# Designing a nanobody against a DUF4180 domain-containing protein

The target was a DUF4180 domain-containing protein from Actinomycetes: MTPPVRAAYGSPIFRRAWEKVLRAMPEKLVDLHGIRAVALDPYGERIRGERDAVDLVGVALGYDADMLVIPAGRFHDDFFRLSTRVAGDVVLKFQMYRIRVAVVGDISRHVARSSALRDFVAETNRGDGFWFVATEEELDARLAARTASGPATVP

The starting nanobody, numbered sequentially along its chain: QVQLVESGGGLVQAGGSLRLSCAASGRTSGIHVMGWFRQAPGKEREFVAAIIWSPGSTYYADSVKGRFTISRDNAKNTVYLQMNSLKPEDTAVYYCAAVLMLRGLSSDYRPNSYWGQGTQVTVSS

A model of the two together, with the target as the first chain:
């Protein structure tokens, strides 16, 4: 289904007018099935610990957003090594401020090396607040499925 | 769903100043970026300045840097363009524009956008 096309305004001339500005932005405000979300740029500063998570909570709150979409490559490798405790600290911080997070990207190289990480990912994915998904398409489908089910009936 | 109303245009001598305003109304919670474009007779519409709704970062065309300032009223859904050291080549119709939040992640360059009707700025020698 083609999105409703502000591209009808968005002849190539109008689309080009905003294109340079939009490409320069470090964050994009997006609507994901009714959820107001901030999508982070894949090439921004690395997320190394809970201080970085607090900064990102501030970004989300500044946009009045309920969710952050974070490319997996934004995380320092220590996040994926559970012995560092970085992942737990980061996830807890977002949960404390009730900001939902979707980490988007292929993390299979990390999961292949650590059954503890695999179990952590599976556990957090069962919840509603912090998800790991491989692709944007997977995130879209997951959110669409939850919208169709209704949040009041989440088992 | 968003309406944009510009004001503040007019005639001014070279070296002078004007302040343009653009008030947004309607479903303004979805606004991501607001900005100004201009079009001189016989020329294409060109970018002038933009402000990101949060955190408030600003962007300018090279031709106006140091002379024009874009700002936002925190209490209102209004953006301003302060134009100083005006030159005859700044003469144009100035349009306010807004871009709404993007629908989904895969449609990066298909923004919902709105435009005002424009306000004339004329800079005489």
């Amino acid at each position: 289904m083609t999105p409703p096309v502000r591209a009808a305004y968005g002849s190539p001339i109008f689309r080009r007018a905003w294109e340079k500005v939009l490409r320069a932005m470090p964050e994009k405000l997006v609507d994901l099935h009714g959820i107001r979300a901030v999508a982070l740029d894949p090439y921004g500063e690395r997320i190394r610990g809970e201080r970085d998570a607090v900064d990102l909570v501030g970004v989300a709150l500044g946009y009045d957003a309920d969710m952050l979409v974070i490319p997996a490559g934004r995380f320092h490798d220590d996040f994926f090594r559970l012995s560092t405790r970085v992942a737990g600290d980061v996830v807890l911080k977002f949960q404390m401020y009730r900001i939902r997070v979707a980490v988007v990207g292929d993390i299979s190289r990390h999961v292949a090396r650590s059954s503890a990480l695999r179990d952590f990912v599976a556990e957090t994915n069962r919840g509603d607040g912090f998800w790991f998904v491989a692709t944007e398409e997977e995130l879209d489908a997951r959110l669409a499925a939850r919208t169709a089910s209704g949040p009041a009936t989440v088992p | 769903q968003v309406q944009l109303v510009e004001s503040g245009g007019g005639l001014v001598q070279a070296g002078g100043s004007l302040r343009l305003s653009c008030a947004a109304s309607g479903r303004t919670s979805g606004i991501h970026v607001m900005g100004w474009f201009r079009q001189a007779p016989g020329k294409e519409r060109e970018f002038v300045a933009a402000i990101i709704w949060s955190p408030g970062s600003t962007y300018y065309a090279d031709s106006v840097k140091g002379r024009f300032t874009i700002s936002r009223d925190n209490a209102k859904n209004t953006v301003y363009l302060q134009m100083n050291s005006l030159k005859p080549e700044d003469t144009a119709v100035y349009y306010c524009a807004a871009v709404l939040m993007l629908r989904g992640l895969s449609s990066d360059y298909r923004p919902n956008s709105y435009w005002g009707q424009g306000t004339q700025v004329t800079v005489s020698s």

All structures and binding effects described here were computed, not measured.

## 1. L105I

With L105I, the complex was predicted to form about as readily as with the starting nanobody, which remained the running best. In the binder's CDR3, Leu105 lay against the target's Val30, Leu32, Val69 and Glu136. Isoleucine kept all but Val30, suggesting that this largely hydrophobic patch tolerated a differently branched side chain.

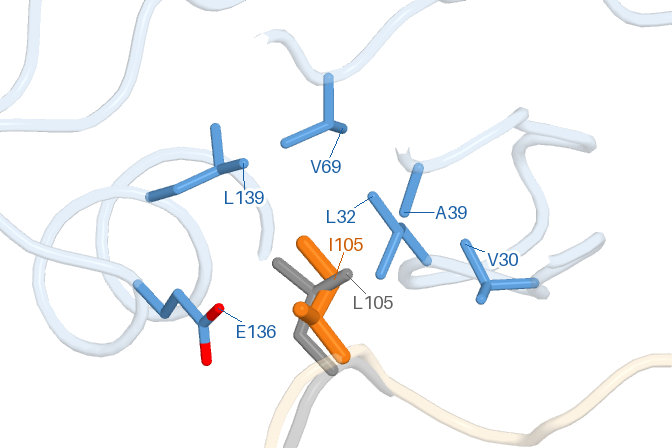
L105I (old side chain gray, new orange) beside target residues (blue) including Val30, Leu32, Val69 and Glu136. Each close-up shows one of several predicted models, with close polar atoms joined by dashes; a bond that most other predictions lack is treated as absent in the text.

## 2. H32F/S54N/N112S

Under H32F/S54N/N112S, the modelled interaction was strongly disfavoured, and the design was dropped. The binder's His32 (CDR1) and Ser54 (CDR2) had hydrogen-bonded to the target backbone at Leu29 and Gly62, respectively, while Asn112 (CDR3) had no consistent partner. The variant could not be placed reliably, so the cause remained unclear.

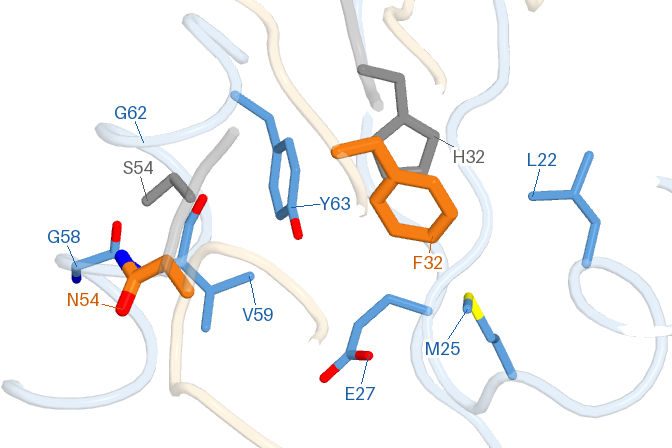
H32F and S54N with target residues including Met25, Gly62 and Tyr63.

## 3. A98I

For A98I, predicted binding increased, giving a new running best. Both side chains at this CDR3 position only grazed the target's Trp18, so direct contact did not explain the gain. The binder shifted, bringing its Gln3 and Arg45 against the target's Pro4 and Ile13 while losing contacts with Leu22, Arg23 and Arg36. Isoleucine may have acted indirectly, by reshaping the loop.

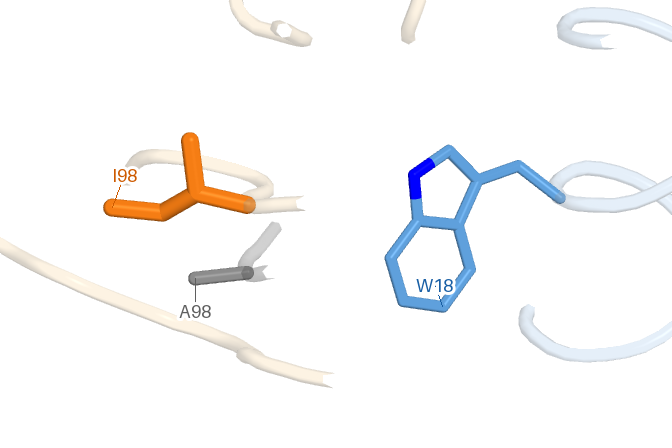
A98I beside target Trp18.

## 4. L105F/Y109L/Y114F

L105F/Y109L/Y114F yielded a much looser predicted binder and was discarded. All three CDR3 residues had touched the target: Leu105 at the patch around Leu32, Tyr109 at Leu22 and Lys28, and Tyr114 at Ala7 and Tyr9. Without a dependable model of the new complex, no single mutation could be blamed.

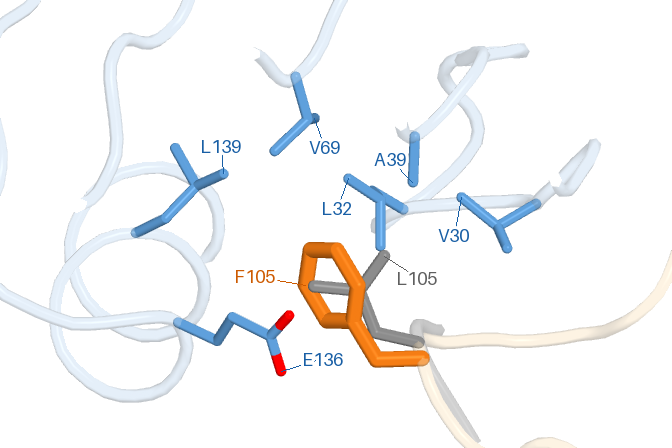
L105F with target residues including Val30, Leu32, Val69 and Glu136.

## 5. L105W

With L105W, the complex was predicted to form more readily, and this became the running best. Trp105 gave up the target's Val30, kept Leu32, Val69 and Glu136, reached Ala39 and Leu139, and hydrogen-bonded to Asp140. Its indole offers both a broad nonpolar face and an NH donor, plausibly suiting a greasy patch with an acidic rim. The binder also moved, rearranging its CDR2 contacts, so the benefit may not have been local.

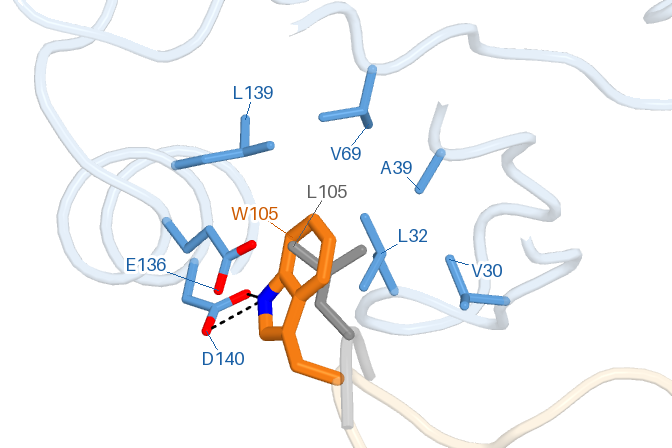
L105W with target residues including Leu32, Val69, Leu139 and Asp140.

## 6. H32F/I52V

Under H32F/I52V, the modelled interaction was favoured, and both mutations were carried forward. Phe32 lost the histidine's hydrogen bond to the target's Glu27 backbone and its contact with Tyr63, but added Leu22 to Met25, Lys28 and Leu29, largely nonpolar surroundings suited to a phenyl ring. In CDR2, Val52 touched the target's Tyr63 instead of Met25, and the binder's Tyr59 reached Met25 as the pose changed. Neither mutation was tested alone, but Phe32, also present in design 2, was evidently acceptable here.

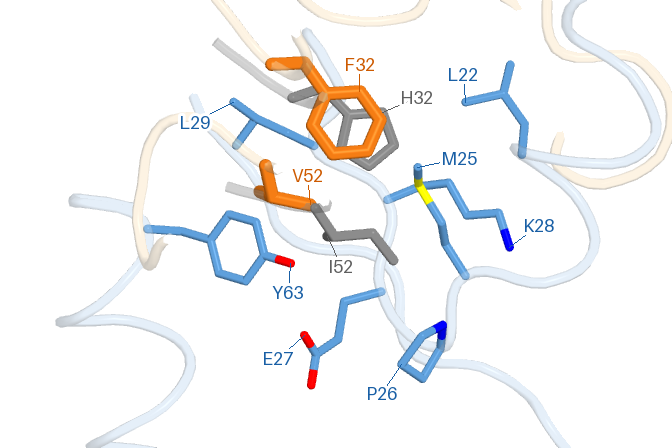
H32F and I52V with target residues including Leu22, Met25, Leu29 and Tyr63.

## 7. I98A/Y109P

For I98A/Y109P, predicted binding fell sharply, and the pair was rejected. Ala98 merely brushed the target's Trp18, where Ile98 had no consistent contact. Tyr109 had rested on the target's Lys28 and Val30, whereas Pro109 met Trp18, Glu19 and Leu22. The binder shifted, and its Ser106 lost hydrogen bonding to the target's Glu136. Undoing A98I, constraining CDR3 with proline, or both could have been responsible.

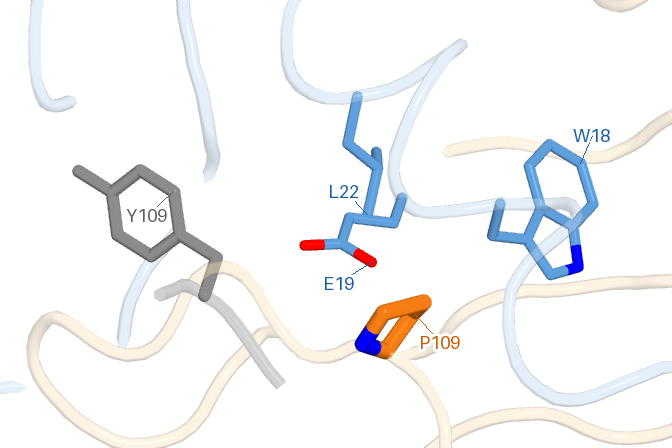
Y109P near target Trp18, Glu19 and Leu22, with the old binder superimposed on the new pose.

## 8. G30R/P55V/V99L

G30R/P55V/V99L yielded a tighter predicted binder, which became the running best. In CDR1, Gly30 had only skimmed the target's Arg36, whereas Arg30 formed a salt bridge with Asp31. In CDR2, Val55 kept the proline's contacts with the target's Gly62 and Tyr63. In CDR3, the longer Leu99 retained the target's Trp18 and added Leu22. The binder's Ser29 also regained a backbone hydrogen bond to the target's Arg36. Charge pairing and fuller hydrophobic packing were both plausible contributors, but were not separated.

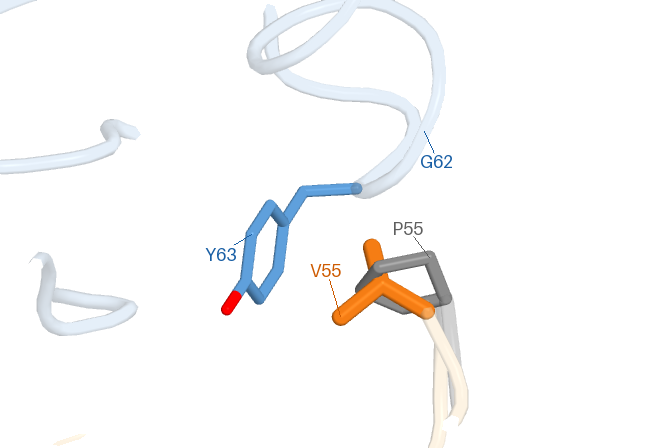
P55V beside target Gly62 and Tyr63.

## 9. Y59R

With Y59R, the complex was predicted to form far less readily, and tyrosine was kept. This CDR2 ring had covered the target's Val21, Ala24 and Met25. No trustworthy pose emerged for the variant, but a flexible, charged side chain was probably a poor substitute on that nonpolar surface.

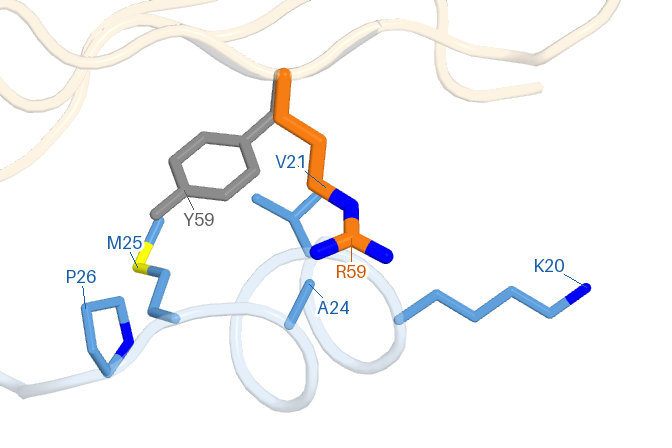
Y59R near target Val21, Ala24 and Met25, with the variant superimposed on the earlier design's pose.

## 10. R110D

Under R110D, the modelled interaction was essentially unaffected, and the running best stood. Arg110 in CDR3 had no regular partner, while Asp110 touched the target's Arg15 and hydrogen-bonded to the backbone of Arg16. An acid seemed suited to these basic neighbours, but the cost of shedding water may have offset the new contacts.

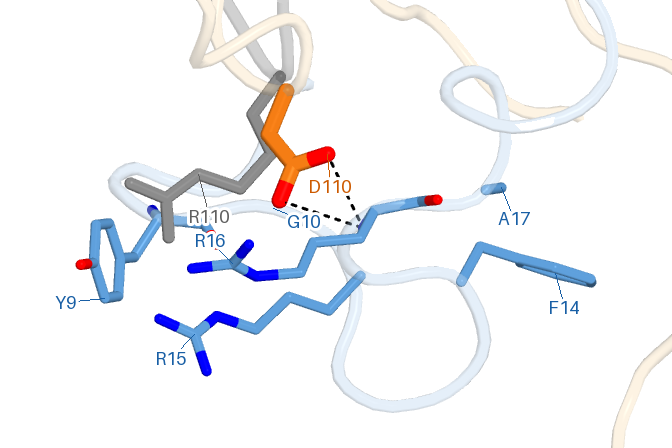
R110D with target residues including Arg15 and Arg16.

## 11. Y59L/I98L/M101Y

For Y59L/I98L/M101Y, predicted binding decreased greatly, and none was retained. Leu59 lost the tyrosine's hold on the target's Val21, Ala24 and Met25, while Leu98, like isoleucine, only grazed Trp18. In CDR3, Tyr101 kept the methionine's contacts with the target's Leu29, Val30 and Arg36, lost Asp31 and hydrogen-bonded to the Tyr63 backbone. The binder shifted, and its Phe32 left the target's Met25 and Lys28. The result fitted a need for the ring at binder position 59, without isolating it.

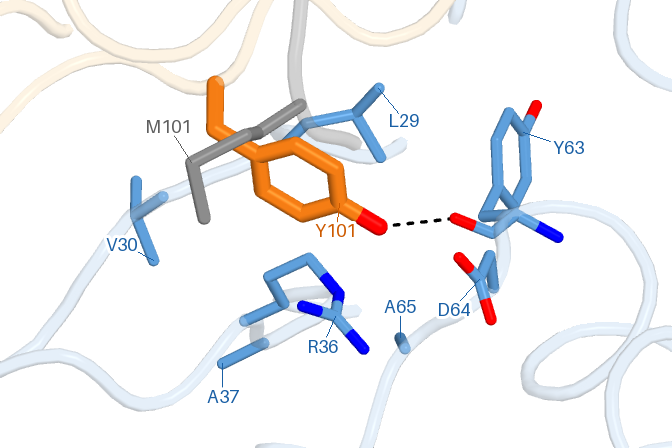
M101Y with target residues including Leu29, Val30, Arg36 and Tyr63, the old binder superimposed on the new pose.

## 12. A50I

A50I yielded a much looser predicted binder and was set aside. Ala50 in CDR2 had scarcely reached the target's Val21. Isoleucine made fuller contact, but the binder moved and its Leu102 lost the target's Lys28. The extra bulk probably disturbed an already close fit.

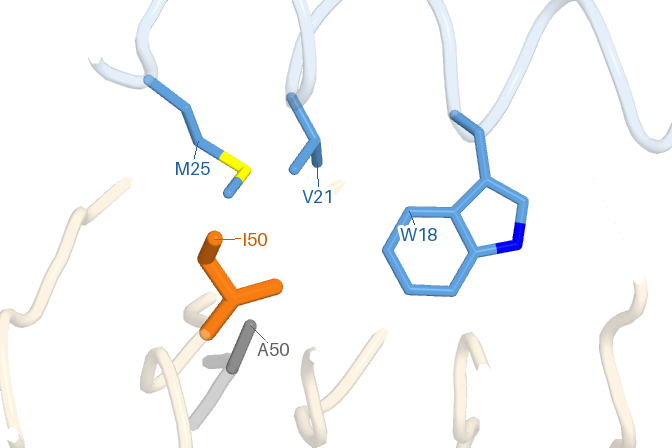
A50I beside target Trp18, Val21 and Met25.

## 13. S29L

With S29L, the complex was predicted to form less readily, so serine stayed. The CDR1 backbone at Ser29 had hydrogen-bonded to the target's Arg36, whereas Leu29 found no lasting contact. The binder's Arg110 also approached the like-charged Arg15 of the target. Since the lost bond involved the main chain, leucine may have altered the loop's conformation.

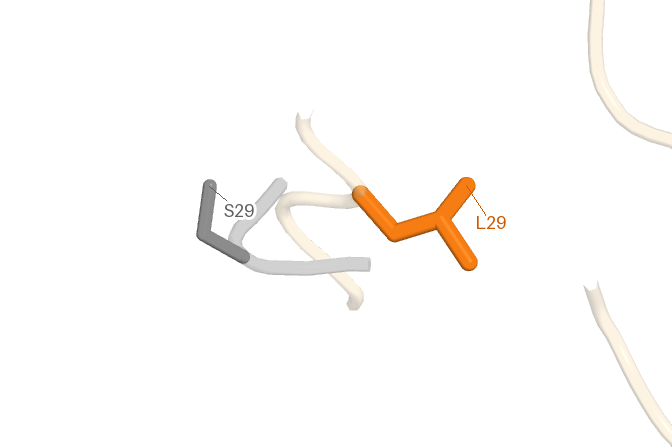
S29L, with the old binder superimposed on the new pose and no target residue near enough to draw.

## 14. S54N

Under S54N, the modelled interaction was about equally favourable, and the mutation was not adopted. Asn54 kept the serine's contact with the target's Tyr63 and added a hydrogen bond to Arg36, which may simply have replaced one to water. Also part of design 2, S54N did no apparent harm alone in this background.

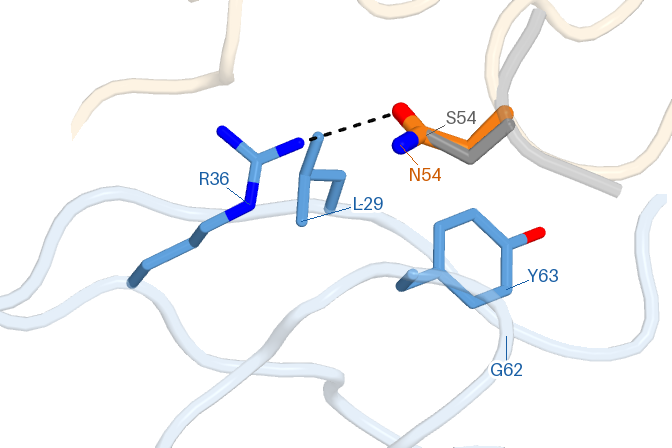
S54N with target Leu29, Arg36, Gly62 and Tyr63.

## 15. L102K/G104P/Y109R

For L102K/G104P/Y109R, predicted binding dropped steeply, and the design was abandoned. In CDR3, Leu102 had paired backbone to backbone with the target's Leu29 and Asp31, and Gly104 with Asp31. Tyr109 had lain along the target's Arg15, Trp18, Glu19 and Leu22, hydrogen-bonding to the helix backbone. The variant had no reliable pose. Proline, which lacks a backbone NH, could have disrupted the pairing, while Lys102 and Arg109 risked repulsion from the target's Lys28 and Arg15.

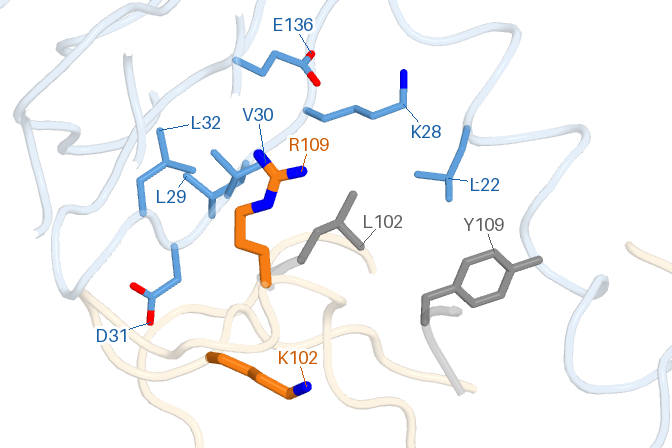
Y109R and L102K with target residues including Leu22, Lys28 and Asp31, the variant superimposed on the earlier design's pose.

## 16. W105M

W105M yielded a predicted binder roughly equivalent to the running best, which was retained. Met105 kept the target's Leu32, Val69 and Glu136 but lost Leu139 and the hydrogen bond to Asp140. Those outer contacts apparently added little in this background.

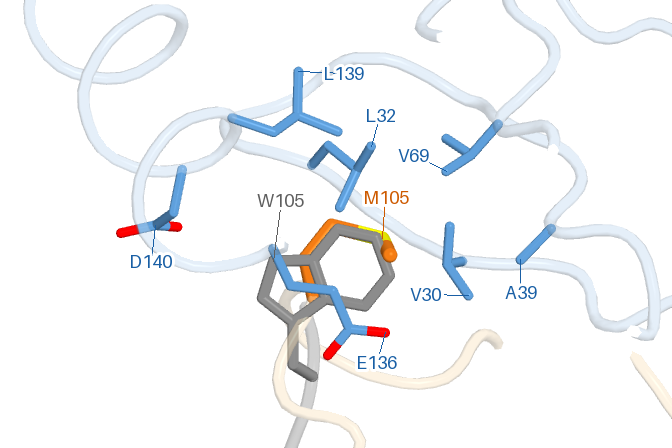
W105M with target residues including Leu32, Val69, Leu139 and Asp140.

## 17. S54N/W105L

With S54N/W105L, the complex was predicted to form about as readily, leaving the running best unchanged. Asn54 again hydrogen-bonded to the target's Arg36, and Leu105 made the same contacts as methionine. Because S54N alone was neutral, tryptophan's advantage over leucine in design 5 appeared to depend on the surrounding sequence or pose.

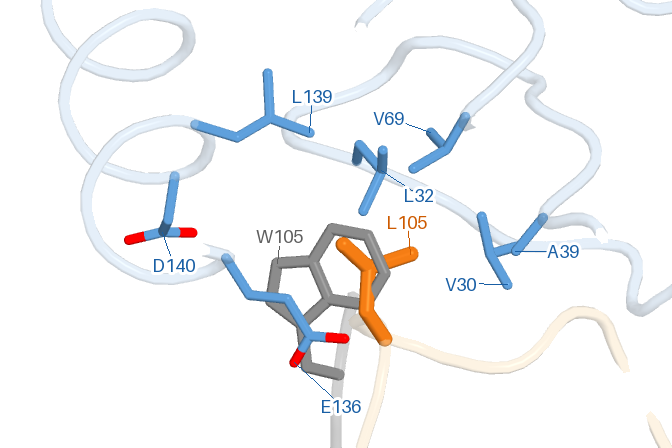
W105L with target residues including Leu32, Val69, Glu136 and Asp140.

## What the predictions favour

The best overall was design 8, carrying G30R/H32F/I52V/P55V/A98I/V99L/L105W. It had a confidently modelled interface and was predicted to bind far better than the starting nanobody.

Its sequence was: QVQLVESGGGLVQAGGSLRLSCAASGRTSRIFVMGWFRQAPGKEREFVAAIVWSVGSTYYADSVKGRFTISRDNAKNTVYLQMNSLKPEDTAVYYCAILLMLRGWSSDYRPNSYWGQGTQVTVSS

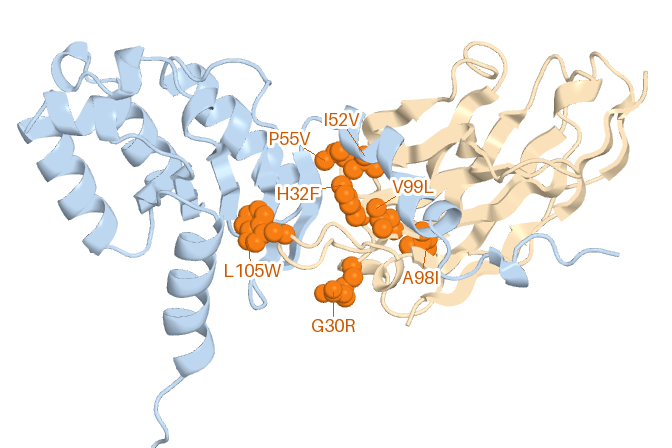
The final complex, with the target pale blue, the binder pale orange and side chains differing from the start as orange spheres.

The predictions favoured nonpolar cover for the target's helical face around Trp18, Val21, Leu22 and Met25. The binder supplied it through Phe32, Val33, Tyr59, Leu99 and Tyr109, helped by framework Phe37, Phe47 and Trp115. Tyrosine was preferred at binder position 59 and small alanine at 50, while Ile98 seemed to help indirectly. The binder's Val52 and Val55 lay against the target's Tyr63.

Along the target's strand from Leu29 to Asp31, the models favoured backbone pairing with the binder's Leu102 and Gly104, flanked by Met101 and the Arg30 salt bridge. Binder position 105 suited a hydrophobic side chain facing the target's Leu32 and Val69: tryptophan helped early, but methionine and leucine later served about as well. Extra hydrogen bonds from binder positions 54 and 110 brought no clear predicted gain.

The clearest changes to avoid in the binder were isoleucine at 50, arginine at 59 and, less severely, leucine at 29. Replacing Tyr109 or putting proline into the paired stretch of CDR3 also looked risky, though these were tested only alongside other mutations.